# Side-chain edits in a minibinder against a bacterial methyltransferase domain protein

The target was a bacterial methylated-DNA-[protein]-cysteine S-methyltransferase DNA binding domain-containing protein: MSLRRARDRRPPTDYAAFRNAVYAVVARIPPGRVATYGDIARLAGRPRGARLVGRLMADATAPGLPCHRVVAAGGALGGYGSGPAFKTAQLAAEGVIVRRGRLAEFRTRRWVG

The starting design was a 68-residue minibinder: MSLKKKFEELLERFVENPKNLSEYLREFEELEREVKAEAEKTGKEEYKMLLRFVQYFIRFLRERRRKQ

Modelled complex:
């Protein structure tokens, strides 16, 4: 076996770079604004990575990351933490109205980076 | 009804009247005391996790009130 033995397995460099970019993008979403998983993926450099963004949000360990400001397509709420009631209430406290699991003002609230 | 359900229903009521911060803070603080007591009594992870969410939401609301 050459100098590149199995114990030197390279982590996917594009994964770690993408994860860090996603966290940086999410951290920039202002209060009262939202972005979709697809928006985050595009801004983080991987436009087809929305599903991976969802997994990264579920695994996020950074304190104070505003995951409640990340929503599904069309402003539908995805689950995070204690469920949709918690996320709806966090958004309501920032002035964002949610009706039947979807943002009422999604187009005006959408942050595009 | 369960403490988790109480939290969810209180959140839903808050959503309907989000400008009543001080009144809802008192209700969330009362719920925090109930959840804390149950977490201490039982040691169960579900109550410890619920307590963290309740406390986080109280802190979140206190910050909103201070900016007004």
């Amino acid at each position: 076996m050459s100098l590149r033995r199995a114990r030197d397995r390279r982590p996917p460099t594009d994964y770690a770079a993408f994860r860090n970019a996603v966290y940086a993008v999410v951290a920039r979403i202002p209060p009262g604004r939202v972005a979709t998983y697809g928006d985050i993926a595009r801004l983080a450099g991987r436009p087809r990575g929305a599903r991976l963004v969802g997994r990264l949000m579920a695994d996020a360990t950074a304190p104070g990351l505003p995951c409640h400001r990340v929503v599904a397509a069309g402003g539908a709420l995805g689950g995070y933490g204690s469920g949709p009631a918690f996320k709806t209430a966090q958004l309501a406290a920032e002035g964002v109205i949610v009706r039947r699991g979807r943002l009422a003002e999604f187009r005006t609230r959408r942050w595009v980076g | 009804m369960s403490l988790k359900k109480k939290f969810e229903e209180l959140l839903e009521r808050f959503v309907e009247n989000p400008k009543n911060l001080s009144e809802y803070l008192r209700e969330f603080e009362e719920l925090e005391r109930e959840v804390k007591a149950e977490a201490e009594k039982t040691g169960k992870e579900e109550y410890k996790m619920l307590l963290r969410f309740v406390q986080y939401f109280i802190r979140f609301l206190r910050e909103r009130r201070r900016k007004q």

The site centred on a helical stretch of the target from F86 to E94, where the small A89, A92 and A93 lay among larger side chains. The binder met it with F7, L11, F14 and V15 from helix 1, and F53, Y56, F57, F60 and R64 from helix 3. Every structure and binding outcome described here was computed, not measured.

1. F57Y added a hydroxyl to a helix 3 ring that lay against target F86, A89 and Q90. The predicted change in binding was a large decrease. The variant could not be placed reliably on the target, perhaps because this snug position had no room or partner for a hydroxyl.

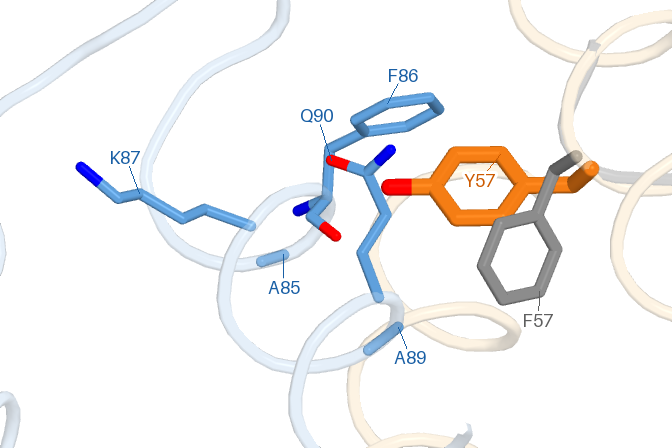
F57Y laid onto the earlier design's pose near target F86, A89 and Q90, with the old side chain gray, the new one orange and target residues blue. Each close-up shows one of several predicted models, with close polar atoms joined by dashes; a bond that most other predictions lack is treated as absent in the text.

2. F60L replaced a helix 3 ring that touched target Q90, A93 and E94. The edit was predicted to strengthen binding and was carried forward. Leucine settled against target H68 and Q90, while binder Y56 gained target G64 and H68, and binder F14 gained target A92. The smaller side chain probably let the helices seat better, outweighing contacts lost elsewhere.

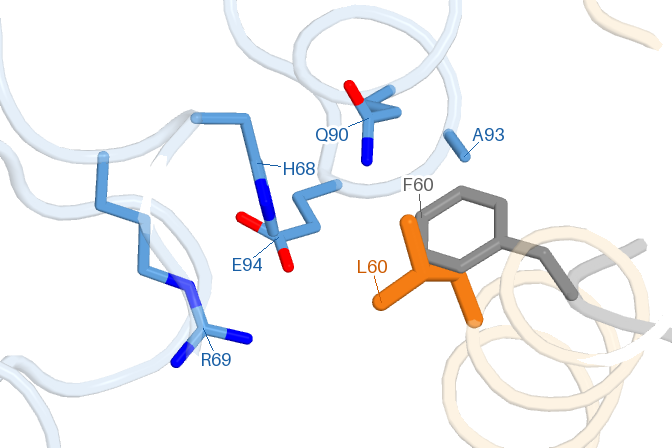
F60L beside target H68, Q90, A93 and E94.

3. F57Y was tried again with L60 in place, where binder F57 contacted target A89, Q90 and A93. The variant showed a large loss in computed affinity. Again no dependable bound arrangement emerged, suggesting that a smaller neighbour had done nothing to accommodate the hydroxyl.

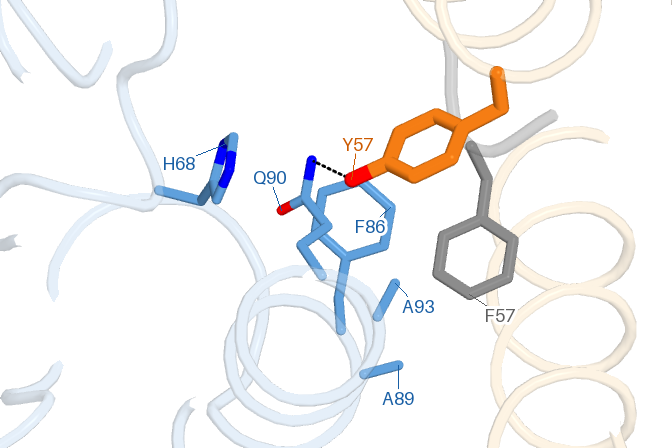
F57Y among target H68, F86, A89, Q90 and A93.

4. L61I changed the branching of a helix 3 residue resting on target A93. The expected effect was much weaker binding. The binder's placement became uncertain, leaving no contacts to explain the result. Isoleucine branches next to the backbone, which may have disturbed the local packing.

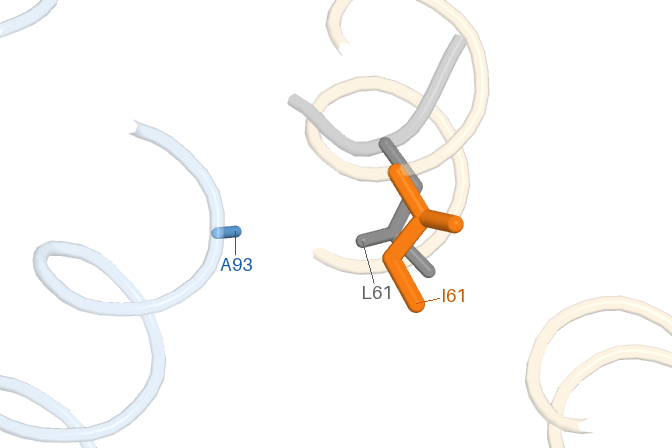
L61I next to target A93.

5. L11Y put a phenol in helix 1, where leucine had touched target F86 and A89. Compared with the best design so far, it produced much looser predicted binding. No convincing complex formed in the model. Either the ring's bulk or its hydroxyl could have been at fault, and this variant alone could not separate them.

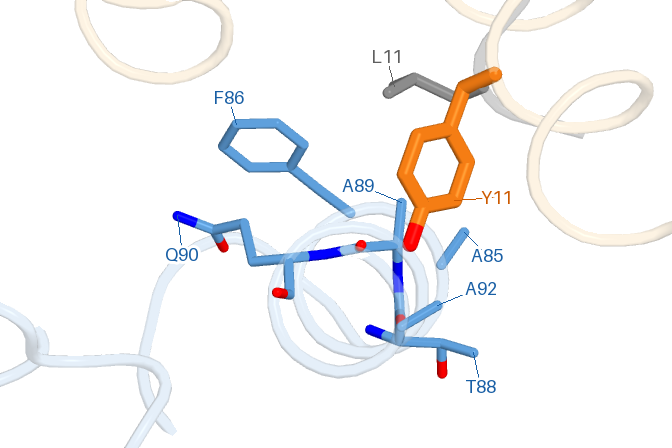
L11Y laid onto the earlier design's pose near target A85, F86 and A89.

6. Y56T shortened a helix 3 residue that reached target G64 and H68. The computed change in binding was an increase, and the edit joined F60L. Threonine touched target F86 instead, and binder L61 lost contact with target A93. This position seemed to suit a small polar group better than a large ring.

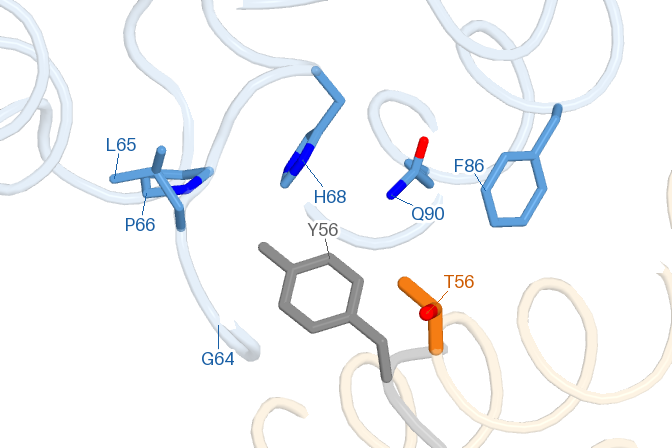
Y56T with target G64, H68, F86 and Q90.

7. R64K altered a helix 3 arginine that lay against target A93 and E94 and hydrogen-bonded to the A93 backbone. The models suggested that binding was essentially unchanged, so arginine stayed. Lysine kept both interactions with target A93 but lost E94, which apparently contributed little.

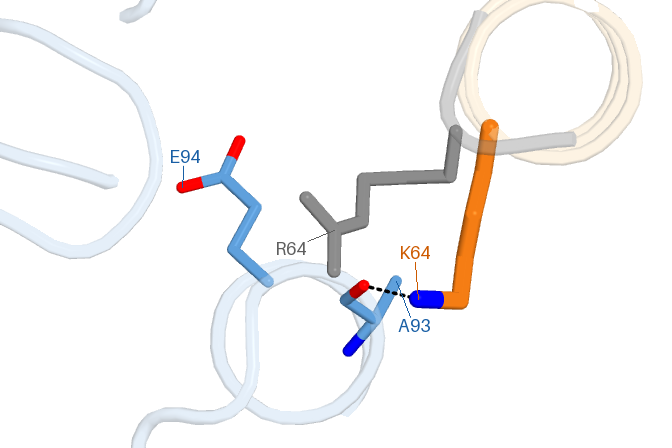
R64K beside target A93 and E94.

8. F7I removed a helix 1 ring that leaned on target F86. The variant registered a loss in predicted affinity. Isoleucine still reached that target ring, and binder L50 joined it, but binder T56 and F57 lost touch with it. A branched aliphatic group probably rearranged the packing around target F86 unfavorably.

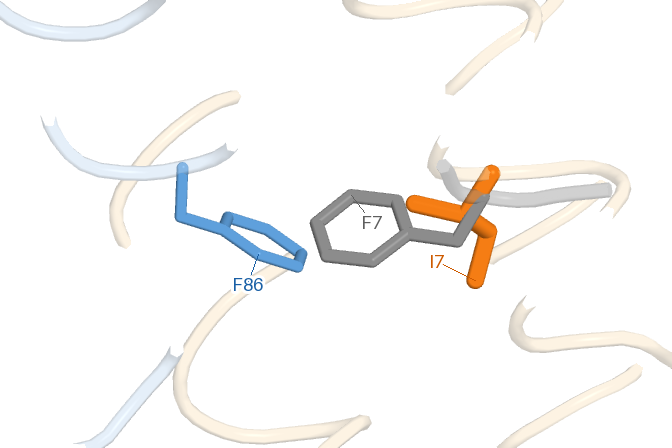
F7I next to target F86.

9. F53K put a charge in helix 3, where phenylalanine had contacted target S82 and F86. The modelled effect was stronger binding, and the edit was kept. Lysine touched only F86 on the target. The contacts did not explain the gain, although lysine can lay its carbon chain along a ring while leaving its charge in water.

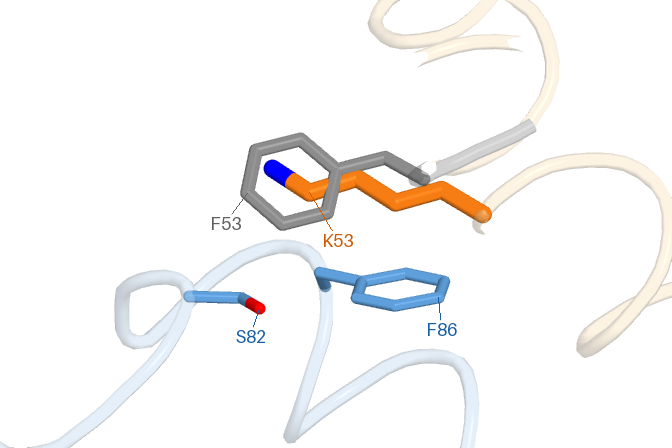
F53K with target S82 and F86.

10. F14S cut back the helix 1 ring covering target A92 and A93. Against the best design so far, it gave far looser computed binding. Serine only grazed target A89. Alanines project so little that the binder probably had to supply the nonpolar bulk here.

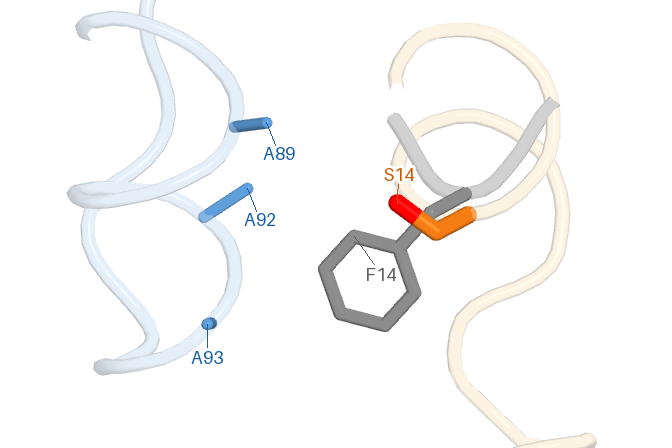
F14S near target A89, A92 and A93.

11. K67M removed a charge near the end of helix 3, where lysine just brushed target P31. The predicted change in binding was negligible, and lysine was retained. Methionine made no consistent contact with the target, as might be expected at the fringe of the site.

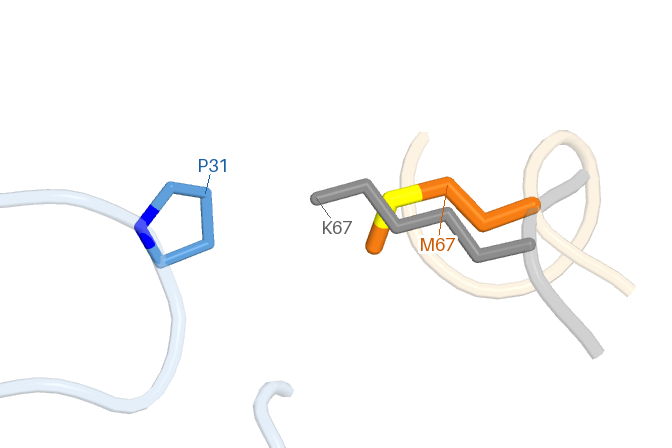
K67M near target P31.

12. F7H placed a smaller, more polar ring where binder F7 met target F86. The edit was expected to leave binding about the same and was not adopted. Histidine kept the contact. Taken with isoleucine, this suggested that a flat ring mattered more here than hydrophobicity.

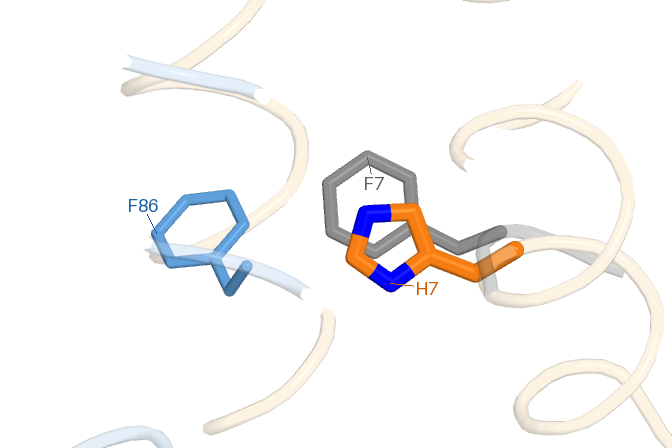
F7H beside target F86.

13. F14R swapped the binder ring over target A92 and A93 for a long, charged chain. The variant suffered a large loss in modelled affinity. Arginine only skimmed target T88 and A92, binder V15 left target T88 and A89, and binder R64 lost a hydrogen bond to the target A92 backbone. Like serine, arginine apparently could not replace a broad nonpolar face.

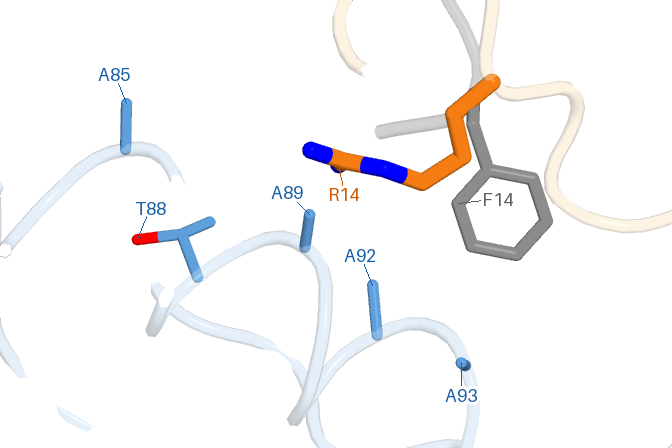
F14R with target T88, A89, A92 and A93.

14. R64E reversed the charge of a binder residue that now touched target A93 and hydrogen-bonded to the target A92 backbone. Predicted binding became neither clearly stronger nor weaker, so arginine remained. Glutamate contacted target A93 and E94 despite the nearby like charge, while binder L60 shifted from target H68 to A93. Exposure to water may have softened the repulsion.

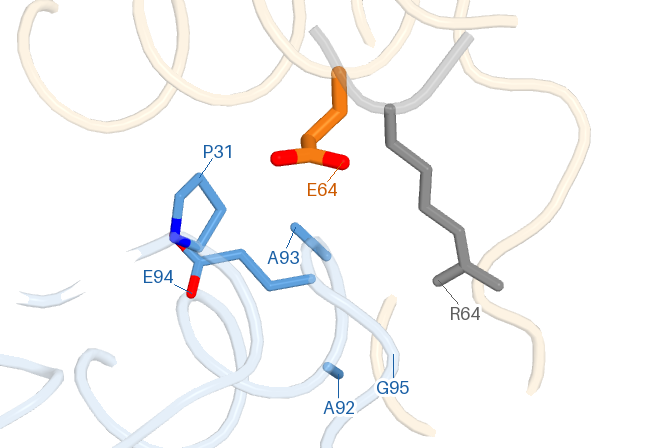
R64E near target A92, A93 and E94.

15. F7W enlarged the helix 1 ring facing target F86. Relative to the best design so far, it produced roughly equivalent computed binding, and phenylalanine stayed. Tryptophan held the same contact, consistent with a preference for an aromatic ring regardless of size.

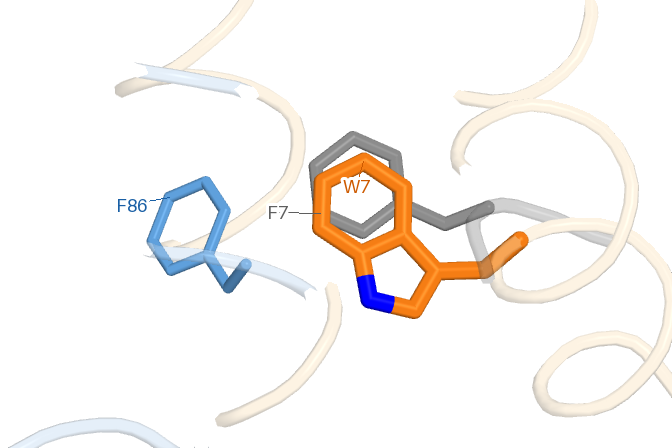
F7W next to target F86.

16. T56N introduced an amide in helix 3, where threonine by now made only glancing contact with target Q90. The predicted change in binding was an increase, and the edit was carried forward. Asparagine hydrogen-bonded to target Q90, although binder R64 no longer rested on target A93. The amide's slightly longer reach probably made the bond possible.

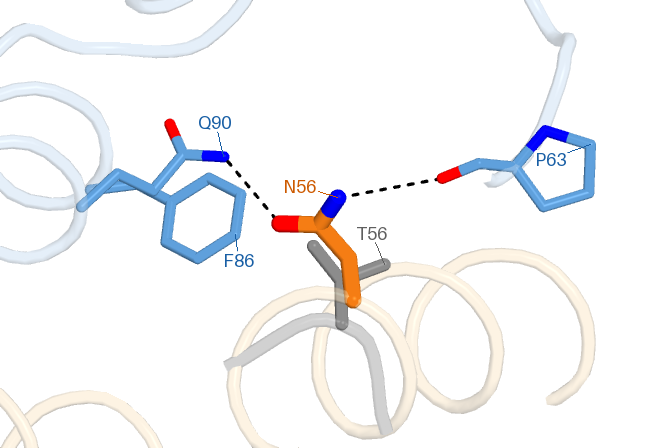
T56N with target P63, F86 and Q90.

17. L60Y brought a ring back where binder L60 sat against target H68 and Q90. The models indicated that it greatly weakened binding. Tyrosine kept both contacts, added target A93 and E94, and hydrogen-bonded to E94 and the Q90 backbone. However, binder N56 lost its bond to target Q90, binder K53 left target F86, and the helix 1 contacts shifted. The bulky ring seemed to gain its contacts at its neighbours' expense.

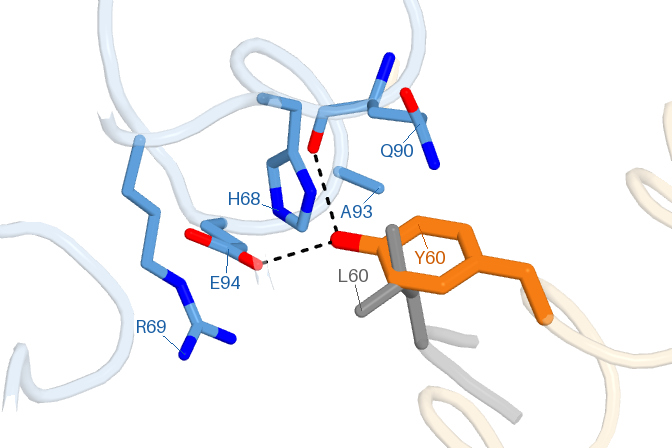
L60Y among target H68, Q90, A93 and E94.

18. L11F enlarged the helix 1 leucine touching target F86 and A89. The expected effect on binding was close to none, and leucine was kept. Phenylalanine held both contacts and added target A85, while binder L61 regained target A93. Since a plain ring fitted, the hydroxyl was the likelier problem in L11Y, though that edit was made in an earlier design.

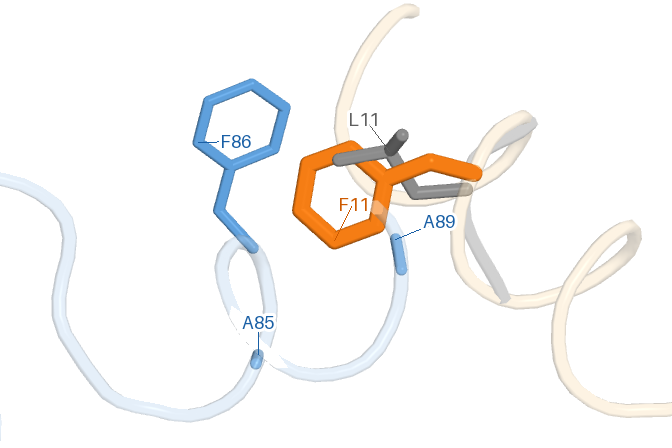
L11F beside target A85, F86 and A89.

The best design overall carried F53K+Y56N+F60L and was predicted to bind far better than the start: MSLKKKFEELLERFVENPKNLSEYLREFEELEREVKAEAEKTGKEEYKMLLRKVQNFIRLLRERRRKQ

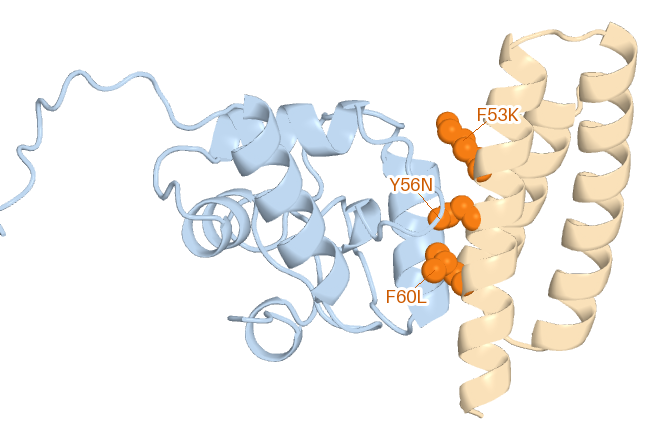
The whole final complex, with the target pale blue, the binder pale orange and the side chains of F53K+Y56N+F60L as orange spheres.

Against this target, the predictions favored a nonpolar core over target F86, A89, A92 and A93. In the binder, that meant an aromatic ring at position 7, leucine or phenylalanine at 11, and phenylalanine at 14 and 57, alongside V15, which was never varied. Around that core they favored lysine at 53, asparagine at 56 to hydrogen-bond with target Q90, and leucine at 60 and 61. Binder positions 64 and 67 tolerated changes of charge.

The predictions disfavored tyrosine at binder positions 11, 57 and 60, serine or arginine at 14, and isoleucine at 7 or 61. Extra contacts from a single side chain were a poor guide to predicted affinity, which seemed to depend more on how both helices fitted the target together.